User: The target is a winged helix-turn-helix DNA-binding protein from Actinomycetota.

Target sequence: MRWTFLTHHAHVMLLLDKNPDSKIEELALDLGVTSRYTVSILNDLTEGGYLRKEKIGRRNHYLINREAELRHETSRHRSIGDLIDSLGSIGV

Starting minibinder: SPPSPQELFEMFVEAAMAGDRAEMRRLLEELARRTAEEEGVSFEALKNALSEIMDVLAEFGPRILAVMVDFEADENGLSYKMVVFEKPPSQ

Folding the sequences together gives this model.
């Protein structure tokens, strides 16, 4: 028996790792929140160094900074990339 | 309708960010009850795990950016892995 609790910010990171091309409207729908709140989450994550935004043509791509160091973890994961890989995309 | 366990978890972390320990304790109880019902696991084991999580989150408080908690229950009991993502220090 296994389950995961995620804050909205954490949920956005997992969704974007699965699909970096996700549109704000799609993320908002998946989270059950407004697009405006979703934008604030993306800004928070970018400011935190966990996410970077790249413009490719007319589209924004949101890339997880997989090398970002985790500060408090009860497991052996040393980076966001290691954590995401160990969790997979299961409940996201 | 009543909040889901995931919604209760969101509220629990928000209370931590606000430094509201009393609200965290109230939400911990409800979160443990609802999760025990839905996942079919020990209410007391969940209360104990969430109490440990509460202490950690309270230490971070307003510095919390994001939280993930992954739970596993097996014949050896309940275990969890937690990650707290911190806001950057102010300039």

Model: All structures and outcomes here are computed predictions about the binding interface, not measurements.

User: What happens with the binder edits Pro5Ala, Met68Leu, Phe85Met and Glu86Ile?

Model: Predicted binding is about the same, so the starting design remains the incumbent. On the binder's first strand, Leu68 trades target Leu6, Ala10 and Leu14 for Thr4 and Leu87. On the second, Met85 keeps target Met13, Tyr50 and Ile80 but loses Leu70 and Leu83. These largely nonpolar patches seem to accept more than one shape.

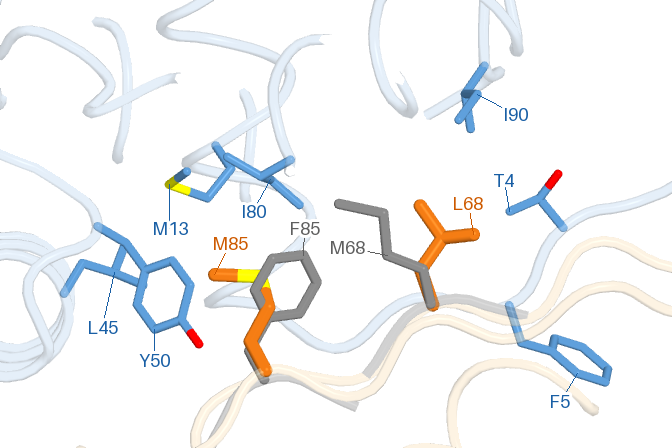
Met68Leu and Phe85Met, with old side chains in gray, new ones in orange, and target residues including Thr4, Met13 and Tyr50 in blue. Only one of the repeated predictions is pictured each time, with dashes for its possible hydrogen bonds; the description keeps to bonds found in a majority of the models.

User: What about Tyr80Ile, Val83Ile and Glu86Lys, all on the second strand?

Model: They leave predicted binding level and are not kept. Ile83 adds target Leu87 to its packing against Leu70 and Leu83. Lys86 hydrogen-bonds to the backbone of target Arg71, but brings like charges together, which may offset any gain.

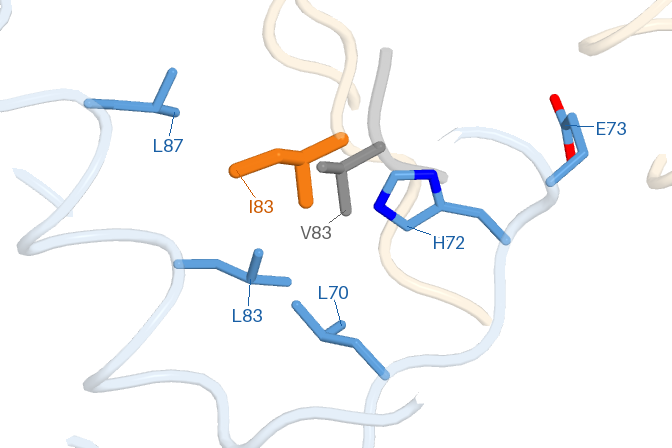
Val83Ile with target Leu70, Leu83 and Leu87.

User: And Val56Asn, Met82Lys and Glu86Tyr?

Model: Little change in binding is predicted, and the incumbent stays. Asn56, on the third helix, loses target His72, while Lys82 loses a backbone hydrogen bond to target Thr74. Tyr86 preserves the bond to target Tyr50, which uses the binder's backbone rather than its side chain.

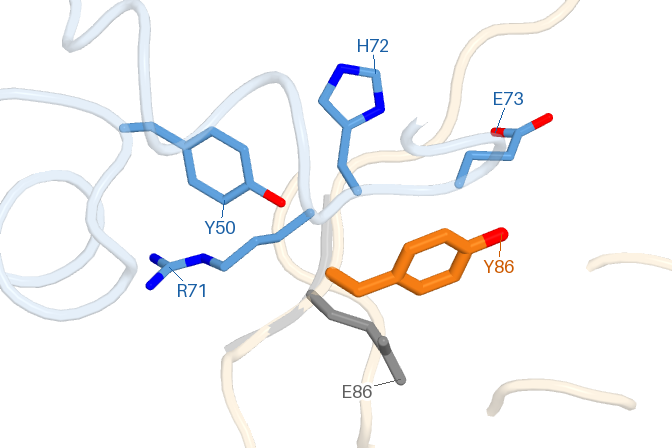
Glu86Tyr with target Tyr50 and Arg71.

User: How do Arg63Asp, Ala66Met and Phe85Tyr fare?

Model: They are predicted to weaken binding greatly and are dropped. Met66 reaches beyond target His9 and Ala10 to Met13, Leu45 and Tyr50. Meanwhile, binder Tyr85 loses Met13, Leu65 loses Leu45, and Glu86 loses its bond to Tyr50. The longer side chain at 66 may displace its neighbors, although the trial does not isolate it.

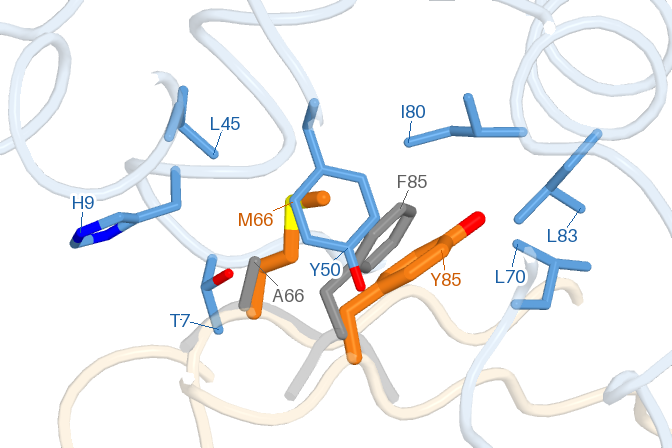
Ala66Met and Phe85Tyr with target His9, Leu45 and Tyr50.

User: What do Ser4Thr, Gln6Asn and Lys81Arg do?

Model: Computed binding hardly moves, so none is adopted. On the first helix, Asn6 retains an amide and still hydrogen-bonds to the backbone of target Leu6. Arg81 gains contact with target Ser75, but sits near the similarly charged target Arg2.

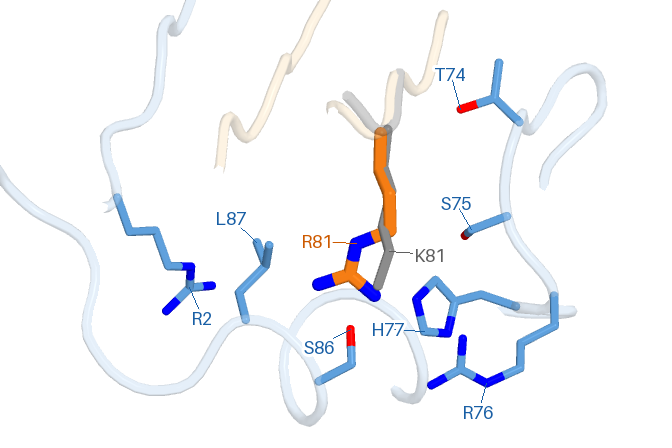
Lys81Arg with target Arg2, Ser75 and Arg76.

User: What about Phe60Asp, Glu72Arg and Leu78Val?

Model: This trial is predicted to be neutral for binding, and the incumbent holds. Asp60 adds a hydrogen bond to target His72. Possibly balancing that, Arg72 puts positive charge against target Arg2, and the shorter Val78 only grazes target Trp3.

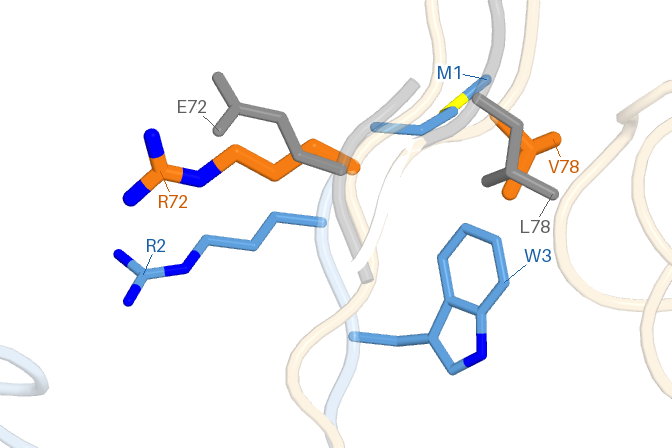
Glu72Arg and Leu78Val with target Met1, Arg2 and Trp3.

User: How about Glu10Gln, Val83Thr and Phe85Leu?

Model: Together they are predicted to strengthen binding, and this becomes the incumbent. Gln10 keeps its contacts with target Thr7 and His8 while shedding a charge. Thr83 retains target Leu83 but loses Leu70, and Leu85 keeps only target Tyr50 and Ile80. Elsewhere, binder Gln6 gains target Phe5, and binder Glu72 gains target Arg2. Smaller side chains may let the binder settle differently, but the contacts do not clearly explain the gain.

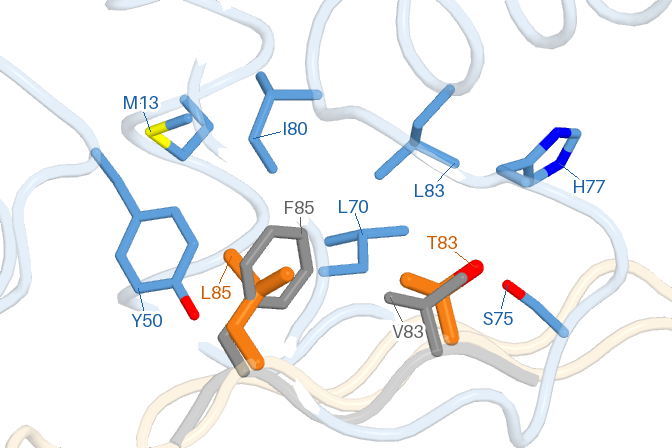
Phe85Leu and Val83Thr with target Tyr50, Ile80 and Leu83.

User: What comes of Thr35Leu, Met68Val and Glu86His?

Model: Binding is predicted to weaken, so they are set aside. On the second helix, Leu35 loses target Trp3, and nearby binder Leu31 loses target Phe5. Val68 gives up target Leu6 and Ala10 and gains Leu87, while His86 moves its backbone bond from target Tyr50 to Arg71. Poorer packing around Trp3 and Phe5 is one plausible cause.

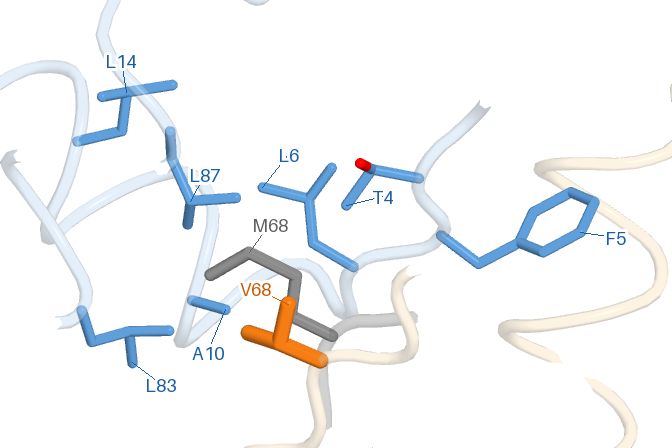
Met68Val with target Leu6, Ala10, Leu83 and Leu87.

User: And Glu39Arg, Glu52Arg, Asp70Glu and Leu85Phe?

Model: These are predicted to weaken binding sharply, and the incumbent stays. The binder adopts a different pose. Arg39 meets target Met1 instead of Trp3, Glu70 loses the hydrogen bond to target Thr4, and Phe85 lies against target Arg78 and Leu83 instead of Tyr50 and Ile80. With the whole binder shifted, no single edit can be blamed.

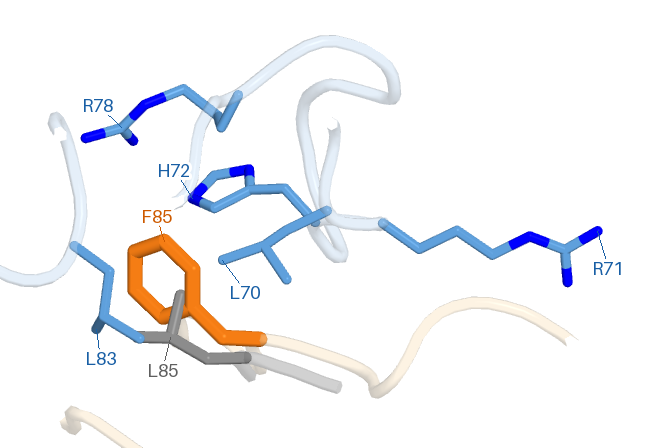
Leu85Phe with target Arg78 and Leu83, the old binder overlaid on the new pose.

User: What about Pro5Val, Met68Phe, Val84Leu and Pro88Arg?

Model: Predicted binding is essentially unchanged, and none carries forward. Phe68 extends its packing to target Leu14 and Leu87, and Leu84 gains contact and a backbone hydrogen bond with target His72. However, Arg88 loses target Glu47, and binder Asp70 loses its bond to target Thr4, so gains and losses may cancel.

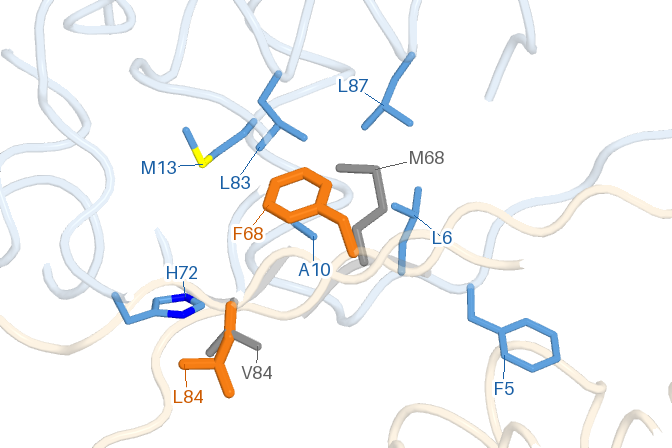
Met68Phe and Val84Leu with target Leu6, His72 and Leu87.

User: How do Gln6Val, Thr35Tyr, Leu78Phe and Val84Leu fare?

Model: A large weakening of binding is predicted, and they are discarded. Val6 has no amide to hydrogen-bond with the backbone of target Thr4 and Leu6. Tyr35 loses target Trp3 and Phe5, and binder Pro5 also loses Phe5, though Phe78 still meets Trp3. As with leucine earlier, a bulkier residue at 35 seems to fit these rings poorly.

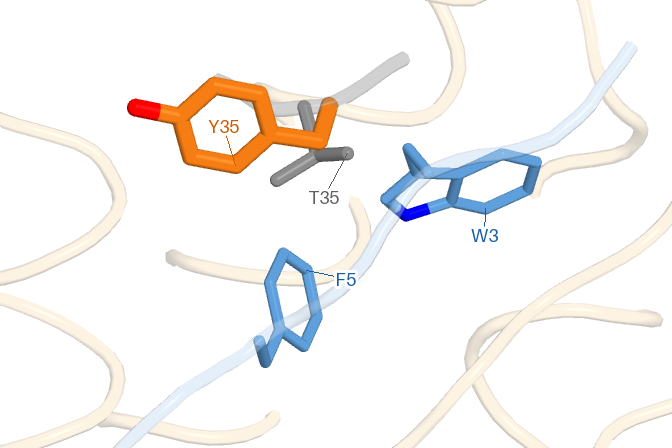
Thr35Tyr with target Trp3 and Phe5.

User: What happens with Phe60Tyr, Met68Val, Asp70Glu and Lys81Ala?

Model: The set is predicted to strengthen binding and gives a new incumbent. Glu70, a carbon longer than aspartate, leaves target Thr4 for a salt bridge with Arg76, hydrogen bonds with His77 and Ser86, and packing against Leu87. Ala81 also touches target Arg76, and removing lysine's charge may ease that arginine's approach. Val68 trades target Ala10 for Leu87, Tyr60 loses target His72, and binder Thr83 gains a hydrogen bond to target Ser75. Both Met68Val and Asp70Glu appear in earlier losing trials, so the accompanying edits evidently matter.

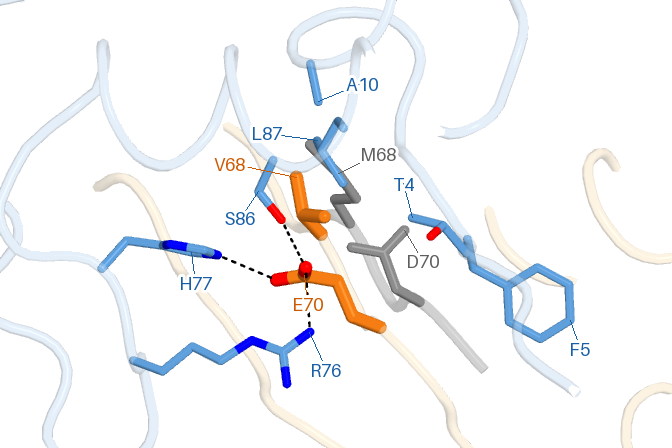
Met68Val and Asp70Glu with target Arg76, His77, Ser86 and Leu87.

User: And Val13Gln, Thr83Tyr and Leu85Met?

Model: They are predicted to weaken binding substantially and are not kept. Tyr83 gives up the bond to target Ser75 and reaches His72 and Arg78. Binder Glu70 loses target His77 and Leu87, and binder Ala81 loses target Arg76, suggesting that the large ring disturbs this polar network. Gln13 still touches target Thr7, and Met85 adds target Leu70.

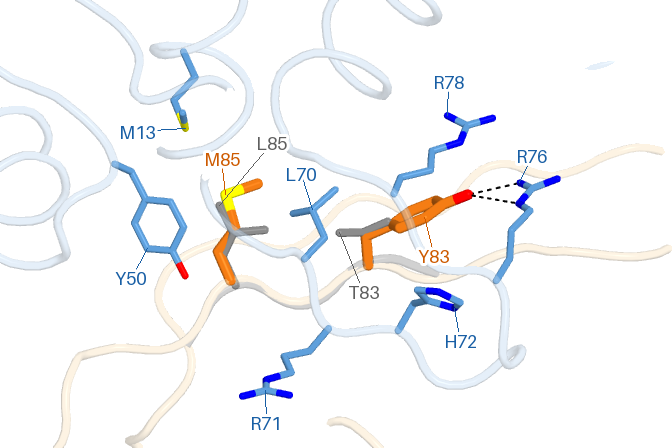
Thr83Tyr and Leu85Met with target Leu70, His72, Arg76 and Arg78.

User: What do Gln6Lys, Leu65Lys and Val68Ile do?

Model: Predicted binding weakens greatly, leaving the incumbent in place. Lys6 loses the hydrogen bonds to the backbone of target Thr4 and Leu6. Lys65 forms a salt bridge with target Asp44 but loses packing against His9 and Tyr50. Neither that charge pair nor Ile68's added contact with target Ala10 appears to compensate.

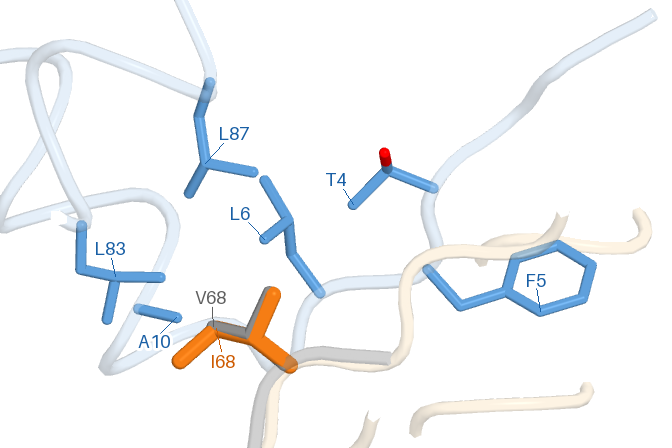
Val68Ile with target Leu6, Ala10, Leu83 and Leu87.

User: How about Tyr60Val, Leu65Glu and Pro88Asn?

Model: This trial is predicted to weaken binding, so the incumbent stays. Glu65 loses target His9 and places a negative charge beside target Asp44, where repulsion is likely. In the binder's terminal loop, Asn88 keeps target Gly48 but loses Glu47. Binder position 60 has no consistent contact before or after.

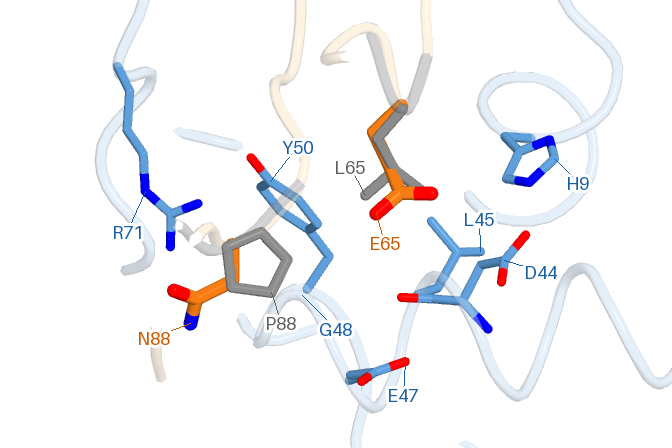
Leu65Glu and Pro88Asn with target His9, Asp44, Glu47 and Gly48.

User: What about Glu39Gln, Glu70Asp and Thr83Val?

Model: Weaker binding is predicted, and the edits are dropped. Asp70 keeps the salt bridge to target Arg76 and gains bonds to Arg2 and Thr4, but loses His77, Ser86 and Leu87. Val83 has no hydroxyl to bond with target Ser75, while Gln39 still touches target Trp3. The partners of Glu70 and Thr83 may be worth more than an extra salt bridge.

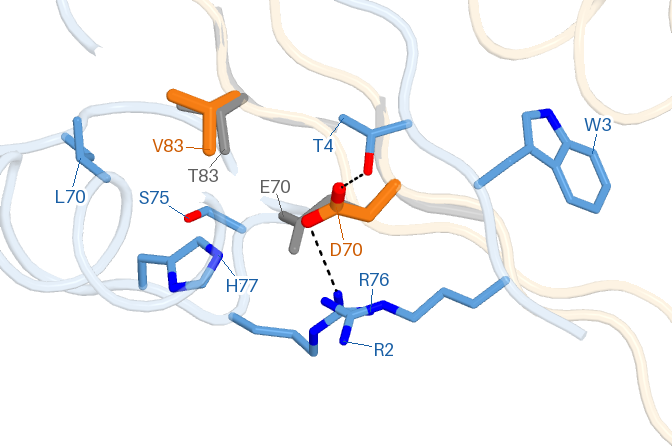
Glu70Asp and Thr83Val with target Arg2, Ser75, Arg76 and His77.

User: And Phe9Leu, Val13Arg, Leu46Ile and Leu65Met?

Model: They are predicted to weaken binding by a wide margin and are rejected. Leu9 keeps target Phe5 but loses Leu6 and Thr7, Ile46 loses target Trp3, and binder Pro5 and Gln6 both lose Phe5. Arg13 gains a hydrogen bond to target His11, and Met65 adds target Leu45, but these apparently cannot offset looser packing around the target's N-terminal strand.

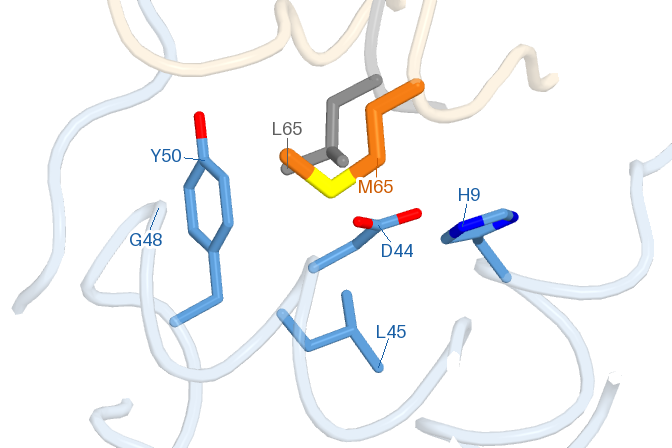
Leu65Met with target His9, Asp44, Leu45 and Tyr50.

User: What comes of Ala22Arg, Glu52Gln and Val84Ile?

Model: These edits are predicted to strengthen binding, and all are kept. Where Val84 has no consistent contact, Ile84 rests against target Thr74 and hydrogen-bonds to it backbone to backbone. Isoleucine suits a strand, and its extra carbon may help seat this one against the target's loop. Arg22 and Gln52, on the binder's helices, make no lasting target contact, though they could contribute indirectly.

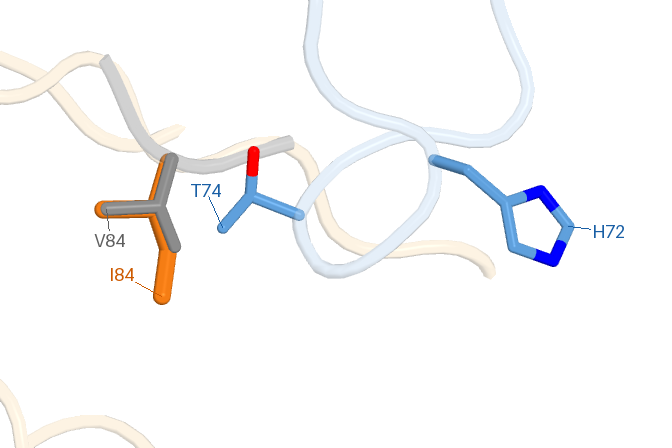
Val84Ile with target His72 and Thr74.

User: Which design is best overall?

Model: The incumbent from that trial is predicted to bind far more strongly than the starting design, with a confidently modelled interface. It carries Glu10Gln, Ala22Arg, Glu52Gln, Phe60Tyr, Met68Val, Asp70Glu, Lys81Ala, Val83Thr, Val84Ile and Phe85Leu.

Final sequence: SPPSPQELFQMFVEAAMAGDRREMRRLLEELARRTAEEEGVSFEALKNALSQIMDVLAEYGPRILAVVVEFEADENGLSYAMTILEKPPSQ

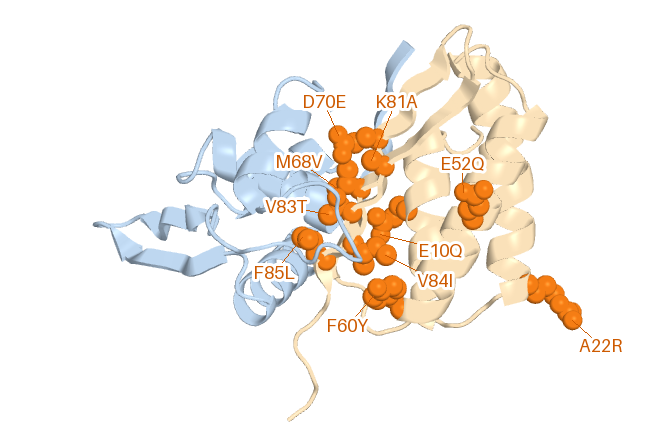
The final complex, with the target in pale blue, the binder in pale orange, and side chains that differ from the start as orange spheres.

User: What does this target want from a binder?

Model: The predictions favor a binder strand whose backbone at 67, 69, 71 and 73 pairs with target Thr7, Phe5, Trp3 and Met1. Around it, binder Phe9, Leu31, Leu46, Phe71 and a compact Thr35 cover the target's Trp3 and Phe5 rings, while an amide at binder position 6 bonds to the target backbone.

They also favor a polar network, with binder Glu70 reaching target Arg76, His77 and Ser86, a small residue at 81, and Thr83 bonding to target Ser75. Nonpolar binder side chains complete the fit: leucine at 65 and 85 against target Tyr50, alanine at 66, and isoleucine at 84 against target Thr74. Binder position 68 seems to accept several hydrophobic shapes.

The predictions disfavor bulk at binder positions 35 and 66, a large ring at 83, charge at 65, and loss of the amide at 6 or the ring at 9. Because every trial combines edits, each of these preferences is an inference.